Scientist: How does a binder hold a surface that is greasy in one place and charged right beside it? This site mixes exposed aromatic rings with lysines and acidic residues, so each side chain has to suit its own neighbour. The target is a bacterial TfoX/Sxy family protein, and the binder is a nanobody. Both are numbered sequentially along the chains shown.
Target sequence: MAQAPDSDFIAHLLEMLEPLGGVSAKRMFGGHGFFRDGLMFGLVADGVFYLKVDQENAADFEEKGLPPFSYEKKDGKVFAMSYRQCPEEALESPLVMKRWAAAAFEAAMRAKQKSPKKPSRTPRNSKP
Starting nanobody: QVQLVESGGGSAQPGGSLRLSCAVSGSTFNVFGMGWFRQAPGKQRELVARIIRIGDEINYADSVKGRFTISRDNGWNTVYLQSNSLKPEDSAVYYCNVLWLYWRTKKAEDYWGQGTQVTVSS

A model of the two together, with the target as the first chain:
Amino acid sequence: MAQAPDSDFIAHLLEMLEPLGGVSAKRMFGGHGFFRDGLMFGLVADGVFYLKVDQENAADFEEKGLPPFSYEKKDGKVFAMSYRQCPEEALESPLVMKRWAAAAFEAAMRAKQKSPKKPSRTPRNSKP
Amino acid sequence: QVQLVESGGGSAQPGGSLRLSCAVSGSTFNVFGMGWFRQAPGKQRELVARIIRIGDEINYADSVKGRFTISRDNGWNTVYLQSNSLKPEDSAVYYCNVLWLYWRTKKAEDYWGQGTQVTVSS
Repeated sequence: MAQAPDSDFIAHLLEMLEPLGGVSAKRMFGGHGFFRDGLMFGLVADGVFYLKVDQENAADFEEKGLPPFSYEKKDGKVFAMSYRQCPEEALESPLVMKRWAAAAFEAAMRAKQKSPKKPSRTPRNSKP
Repeated sequence: QVQLVESGGGSAQPGGSLRLSCAVSGSTFNVFGMGWFRQAPGKQRELVARIIRIGDEINYADSVKGRFTISRDNGWNTVYLQSNSLKPEDSAVYYCNVLWLYWRTKKAEDYWGQGTQVTVSS
């Protein structure tokens, strides 16, 4: 599967994200971050677009086998970020993208406003 | 080699505050996260607070949530821990941590400061 150059891919993603509204992309170390209302809900790294995930929207990604952005420490343990690969059908349809990206933005909002019932839990990617 | 310079530790009374700082030397291109761990005598080193560069995701230990605030400068050169409402059980050596990511291979390493003592009188 051929990868598009980053600038062309970023422009394509902004086009697909148009129905969500108010989206900007910022160059970040290792790729690009995608923002709405100052909140990051998406990420491009190494030519792959990822969307913010929490327990509310994770099932949709899991059903499609969409892998998380993850990293490995030297002991071989793998840590996943709360971002999962965007499904290919969303990359080709602004209406499908709107549904997935809106859910990702809602997950980003929930992460910012975390409930006071319990202190924030450490995600699996925060362990040494 | 990555060098971490910690400051701001010391003694406090219960209910007091301390502000910890940690500066990273050199290029910050690979800095994926920055944070603080602590180790009290006879206990394992535990996470206190961490910011992950992607999305500025912040995580706190349950024991400090609402009392401690982690922050960083725009360039990811310095991480801060504002430690309010200090308790005797917060006494520990506090270690600055940098999570260093090689972006293409997605391999990561932890780098640690030498530690700074925080002592809250009982």
Structures and outcomes alike are computed, and no experiment has checked any of them. Where does the starting design sit in the model?

Colleague: Mostly on the greasy part. Binder W103 packs on target F29, G30 and F69, while binder F32 reaches target F69, Y71 and M81. Binder L99 and L101 lie on target Y71. At the charged edge, binder D110 pairs with target K73, and binder K107 with target E72. The backbones of binder K106 and A108 hydrogen-bond to the backbone of target E72. One awkward spot is binder R50, which sits near target K73 with the same charge.

Scientist: Take R50F/R53L/L101G first. R50 is that awkward arginine, R53 packs on target F29, and L101 lies on target Y71. What happens?

Colleague: The variant is predicted to impair binding, so the starting design remains the baseline. The model finds no placement it trusts, so the new contacts can't be read. One plausible factor is L101G, since glycine has no side chain to cover target Y71. With three mutations together, the blame can't be assigned.

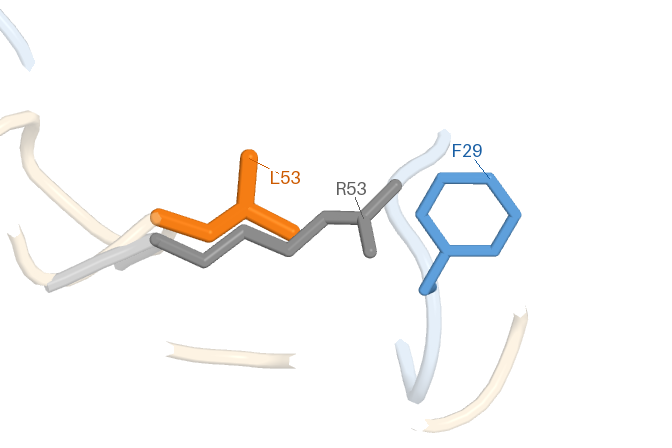
R53L in close-up beside target F29, with the old side chain gray, the new one orange and the target blue; the variant is laid onto the earlier design's pose. Here and below, any dashes link polar atoms that lie close in one sampled model; some don't hold up in repeat predictions, and the text doesn't count them.

Scientist: Next, L99H/D110Y. One touches target Y71, the other pairs with target K73.

Colleague: This one is predicted to destabilize the complex strongly, and the baseline stays. Again the pose is too uncertain to interpret. D110Y swaps a negative charge for a neutral ring, which probably costs the attraction to target K73. L99H may contribute too; the pair doesn't separate them.

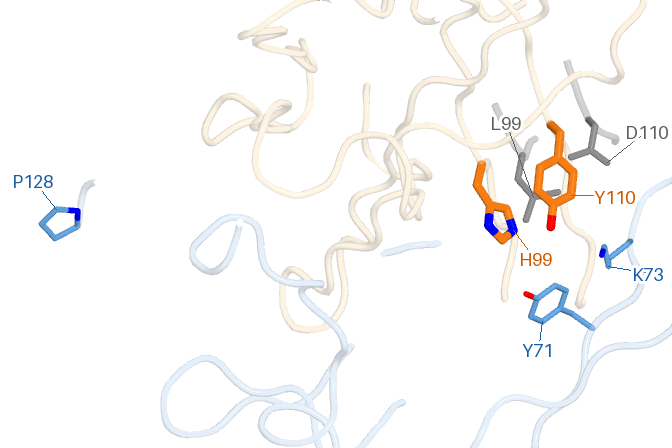
L99H and D110Y in close-up, with target Y71, K73 and P128.

Scientist: What about F32V/L99T/K106R? F32 covers several greasy target residues, L99 sits on target Y71, and K106 lies along target F69, S70 and Y71.

Colleague: Binding is predicted to be impaired, by a large margin, and the baseline is unchanged. No reliable contacts emerge for the variant. Valine is smaller than phenylalanine and has no ring, so F32V may leave the target's aromatic residues less covered. K106R keeps the positive charge, but its own effect is hidden among the three.

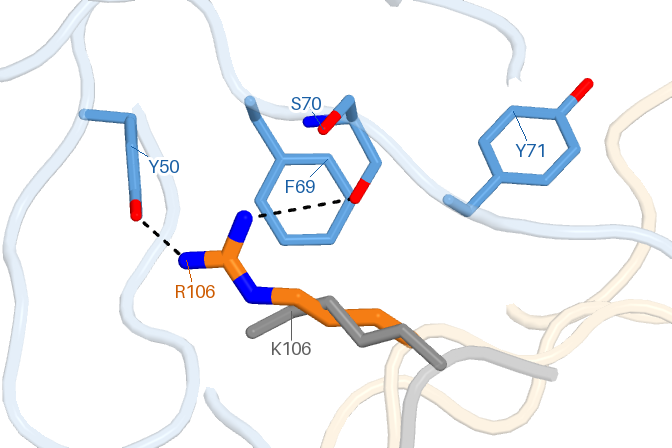
K106R in close-up, with target Y50, F69, S70 and Y71.

Scientist: Now Y102N/W103F. Y102 has no steady contact with the target, whereas W103 is central to the greasy patch.

Colleague: The variant is predicted to improve binding, so it becomes the baseline. F103 now packs on target F29, G31, L43, A45 and F69, and its backbone hydrogen-bonds to that of target F29. N102 only grazes target F29 and G30. The binder shifts as a whole: F32 trades target F69 and Y71 for target F29, and I54 loses target M81. Phenylalanine is smaller than tryptophan but still aromatic, which may let it settle better among these greasy residues. Y102N could also share the credit.

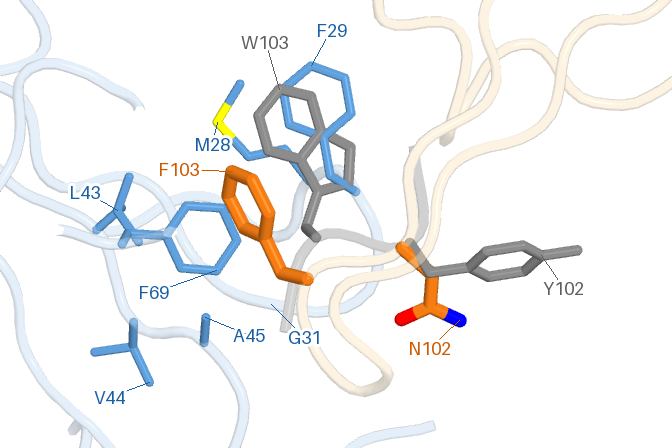
Y102N and W103F in close-up, with target M28, F29, G31, L43, V44, A45 and F69; the old binder is laid onto the new pose.

Scientist: From that baseline, G55Q/F103Y/A108W. G55 is near target S115, F103 is in the greasy patch, and A108 packs on target Y71 while its backbone bonds to target E72.

Colleague: It is predicted to destabilize the complex severely, and the baseline holds. The model commits to no pose. Tryptophan is far larger than alanine, so A108W may crowd a place where the two backbones run close. F103Y also puts a polar hydroxyl on the buried ring, and the trio can't say which change matters most.

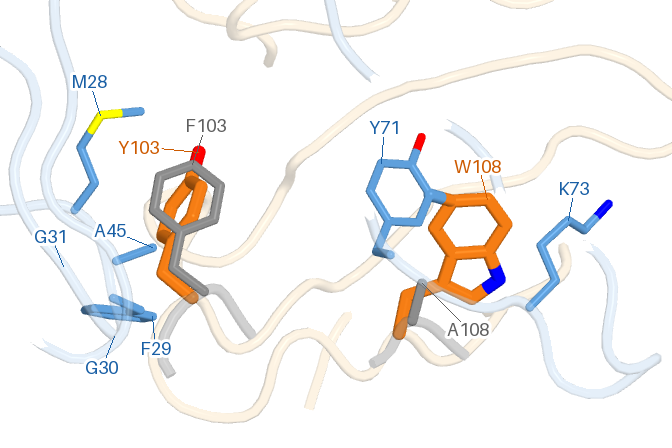
F103Y and A108W in close-up, with target M28, F29, G30, G31, A45, Y71 and K73.

Scientist: And N30H/R53T? Both positions are near target F29: N30 brushes it, and R53 packs on it.

Colleague: Predicted binding is essentially unchanged, so the baseline is kept. H30 now packs on target F29, while T53 just brushes it, and the pose shifts. Perhaps the ring gained at one position offsets the longer side chain lost at the other.

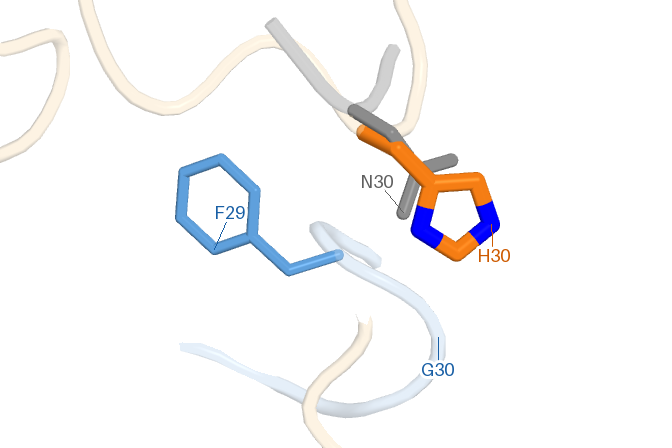
N30H in close-up, with target F29 and G30.

Scientist: Then F32T/L99K. F32 now packs on target F29 and M81, and L99 lies loosely near target Y71 and K73.

Colleague: The variant is predicted to impair binding greatly, leaving the baseline in place. Its pose can't be trusted. Like valine, threonine is small and has no ring, so F32T probably gives up greasy contact. L99K changes at the same time, so this remains a suspicion.

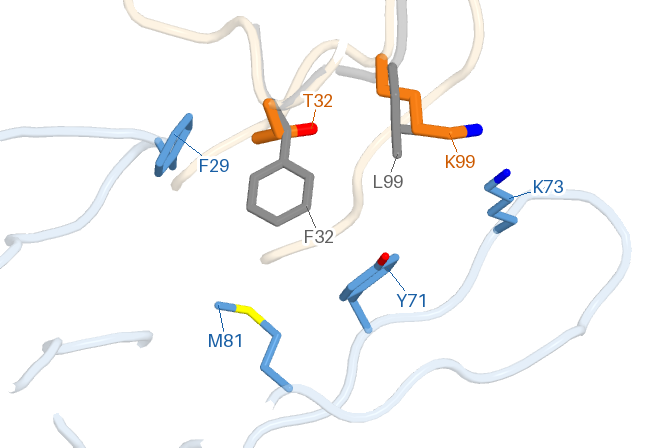
F32T and L99K in close-up, with target F29, Y71, K73 and M81; the variant is laid onto the earlier design's pose.

Scientist: F32V returns, this time with K106L. Does the leucine keep what K106 does, packing on target F69 and bonding through its backbone to target E72?

Colleague: It keeps both, yet the complex is predicted to be strongly destabilized, and the baseline stands. V32 has no steady contact with the target. The pose moves: I54 swaps target F29 for M81, W100 reaches target F29, L101 reaches target F69, and F103 loses target G31. The missing ring at position 32 is the likelier cause, though losing the lysine's charge can't be excluded.

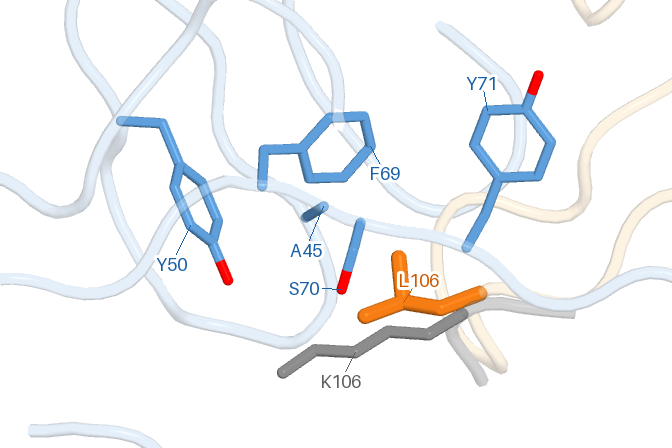
K106L in close-up, with target A45, Y50, F69, S70 and Y71.

Scientist: How does R53S/N59F do? R53 packs on target F29, and N59 has no steady contact.

Colleague: No real change in binding is predicted, and the baseline carries on. S53 merely grazes target F29, and F59 finds no steady partner. Position 53 seems to tolerate a small polar residue, as it did with threonine, though each came with a companion mutation.

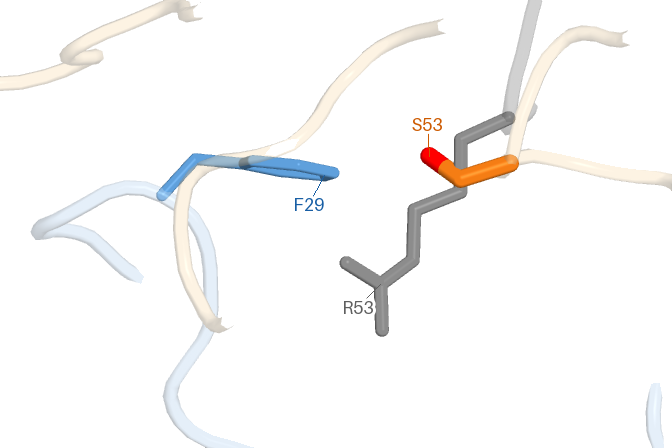
R53S in close-up, with target F29.

Scientist: I54L/A108P is next. I54 packs on target F29 and M40, and A108 is the residue whose backbone bonds to target E72.

Colleague: Binding is predicted to be badly impaired, so the baseline remains. There is no dependable pose to inspect. Proline is rigid and may not suit a stretch that pairs backbone to backbone. I54L is a milder swap, but its share is unknown.

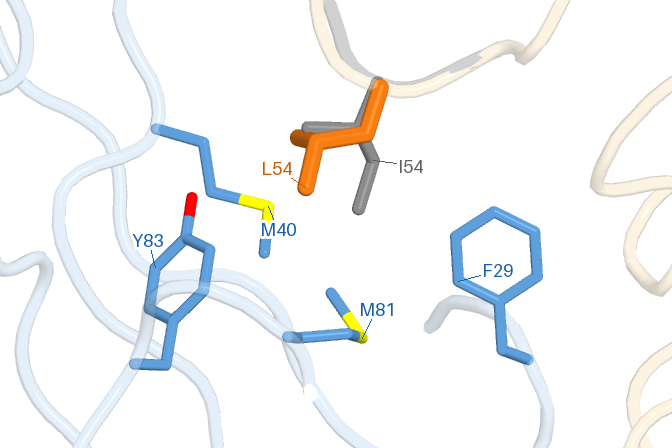
I54L in close-up, with target F29, M40, M81 and Y83; the variant is laid onto the earlier design's pose.

Scientist: Consider V31I/W100T/K107R. V31 brushes target F29, W100 has no steady contact, and K107 is loosely near target E72.

Colleague: This variant is predicted to stabilize the complex, and it becomes the baseline. The contacts don't explain why: I31 and R107 touch the target as lightly as before, and T100 still has no steady contact. All three mutations are carried forward without a way to divide the credit.

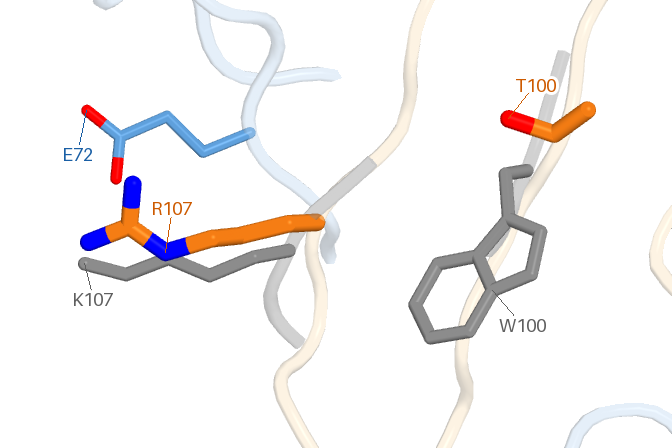
W100T and K107R in close-up, with target E72.

Scientist: Next, R104K/K106W. R104 lies near target D6, F29, G30 and D46, and K106 is still on target F69 and E72.

Colleague: It is predicted to impair binding severely, and the baseline is retained. The model offers no confident arrangement. K106W is the bigger change, and its bulk may not fit beside target F69. R104K preserves the charge, but its effect isn't isolated.

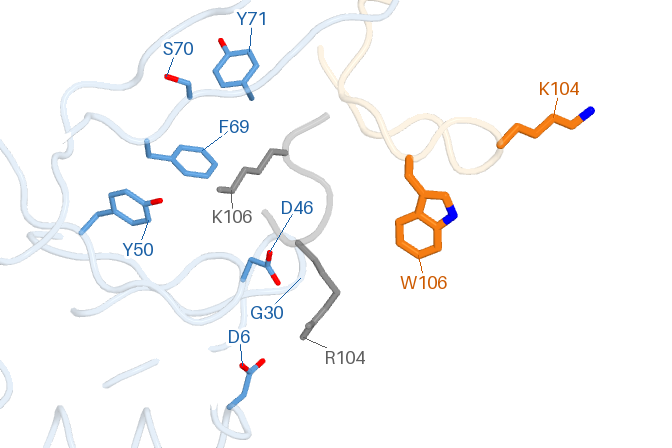
R104K and K106W in close-up, with target D6, G30, D46, Y50, F69, S70 and Y71; the variant is laid onto the earlier design's pose.

Scientist: L99D/N102L puts a negative charge where L99 packs on target K73, and leucine where N102 grazes target F29.

Colleague: The complex is predicted to be heavily destabilized, so the baseline is unchanged. D99 does form a salt bridge with target K73, while L102 still only grazes target F29. The contacts alone don't account for the loss. Perhaps the site favors a greasy side chain at 99 more than another charge.

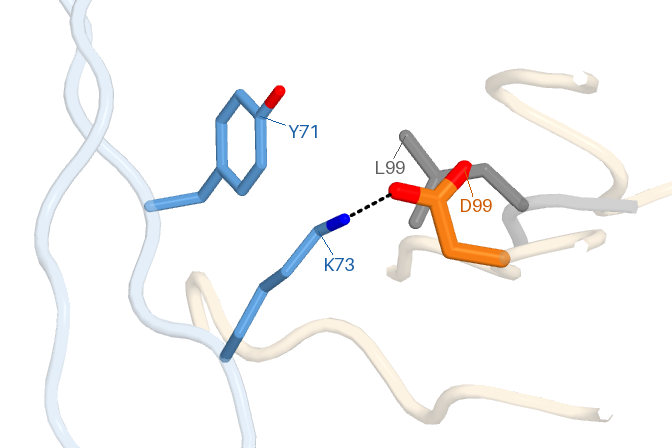
L99D in close-up, with target Y71 and K73.

Scientist: R53L/A108E also adds a negative charge, at the position packed on target Y71. R53 is still on target F29.

Colleague: Binding is predicted to be much weaker, and the baseline stays. E108 keeps its backbone bond to target E72, packs on target Y71 and K73, and its side chain hydrogen-bonds to the backbone of target K74. But L53 loses steady contact, F32 loses target M81, F103 loses target G31, and D110 switches its salt bridge from target K73 to K74. The new contacts may simply cost too many old ones.

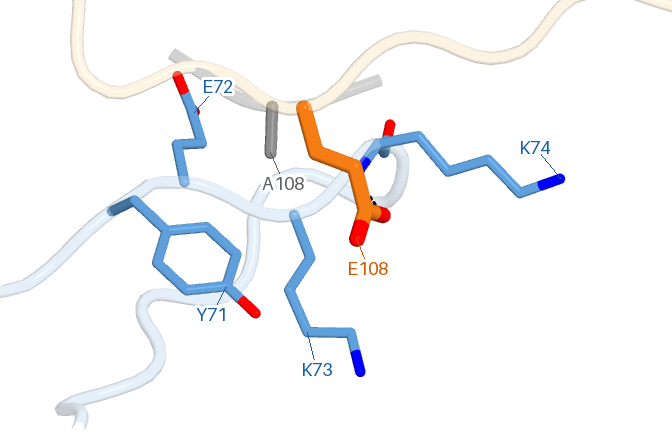
A108E in close-up, with target Y71, E72, K73 and K74.

Scientist: What does F32H/A108G do? F32 packs on target F29 and M81, and A108 on target Y71.

Colleague: It is predicted to improve binding and becomes the baseline. H32 keeps target F29 but gives up M81. G108 gives up target Y71 but keeps the backbone bond to target E72. Elsewhere, I54 gains target M81, L101 gains target F29, and the backbone of D56 bonds to target S115. Two smaller side chains may allow this closer fit, but the mutations aren't separated.

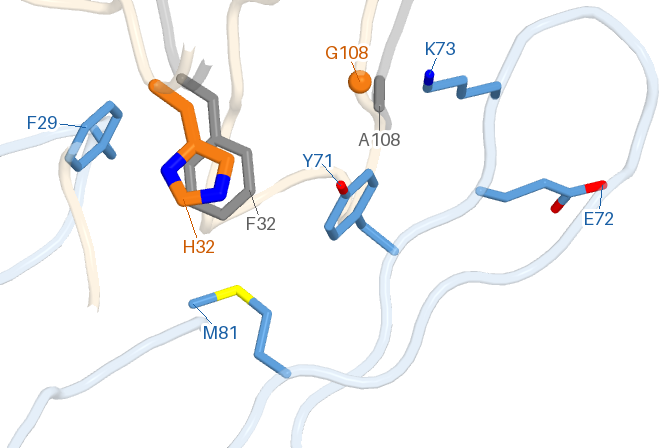
F32H and A108G in close-up, with target F29, Y71, E72, K73 and M81.

Scientist: And I52F/G55D? I52 has no steady contact, and G55 lies loosely near target K52, Y83 and A111.

Colleague: Predicted binding stays about level, so the baseline isn't replaced. F52 still finds no steady partner, and D55 only brushes target K52, S82 and Y83. The pose shifts, bringing R50 back near the like charge of target K73. With such loose contacts, little change is unsurprising.

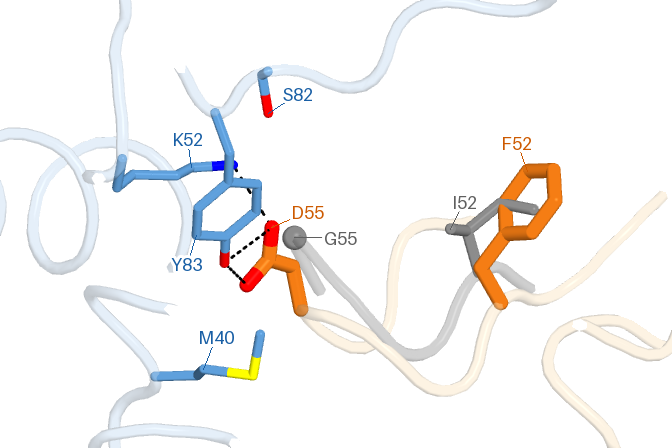
I52F and G55D in close-up, with target M40, K52, S82 and Y83.

Scientist: Which design ends up best?

Colleague: The F32H/A108G variant, which also carries V31I, W100T, Y102N, W103F and K107R. It is predicted to bind far better than the start.
Final nanobody: QVQLVESGGGSAQPGGSLRLSCAVSGSTFNIHGMGWFRQAPGKQRELVARIIRIGDEINYADSVKGRFTISRDNGWNTVYLQSNSLKPEDSAVYYCNVLTLNFRTKRGEDYWGQGTQVTVSS

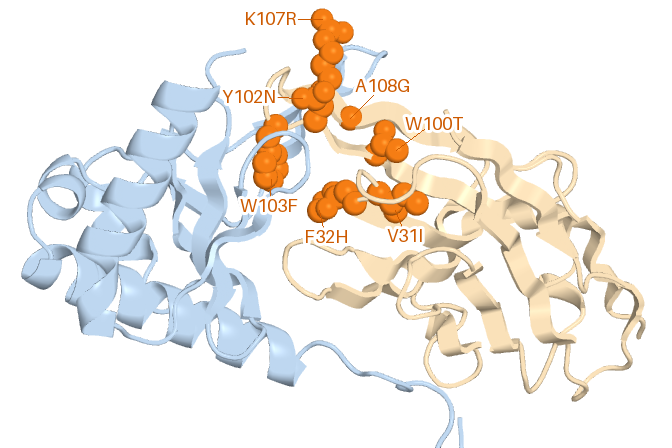
The whole final complex, with the target pale blue, the binder pale orange, and the side chains that differ from the start shown as orange spheres.

Scientist: So what does this target want from a binder?

Colleague: The predictions favor an aromatic ring at 103 for the greasy pocket around target F29, L43, A45 and F69. Phenylalanine is in the best design; tyrosine appears only in a losing trio. Position 32 also seems to want a ring: histidine is in the best design, while valine and threonine appear only in losing variants. I54 and L101 add greasy contact.

At the charged edge, D110 pairs with target K73, and the backbones of 106 and 108 pair with target E72. Keep 108 small: glycine is in the best design, while tryptophan, proline and glutamate all sit in losing variants. Lysine looks safest at 106, since arginine, leucine and tryptophan fare badly there, and leucine at 99, where histidine, threonine, lysine and aspartate do. Each of those came with other mutations, so these are leanings, not proofs.

R53 is more forgiving of threonine or serine, though leucine appears only in losing variants. The main thing to avoid is trading greasy contact or backbone pairing for an extra charge: L99D and A108E both gain polar contacts, yet their variants are predicted to bind much worse.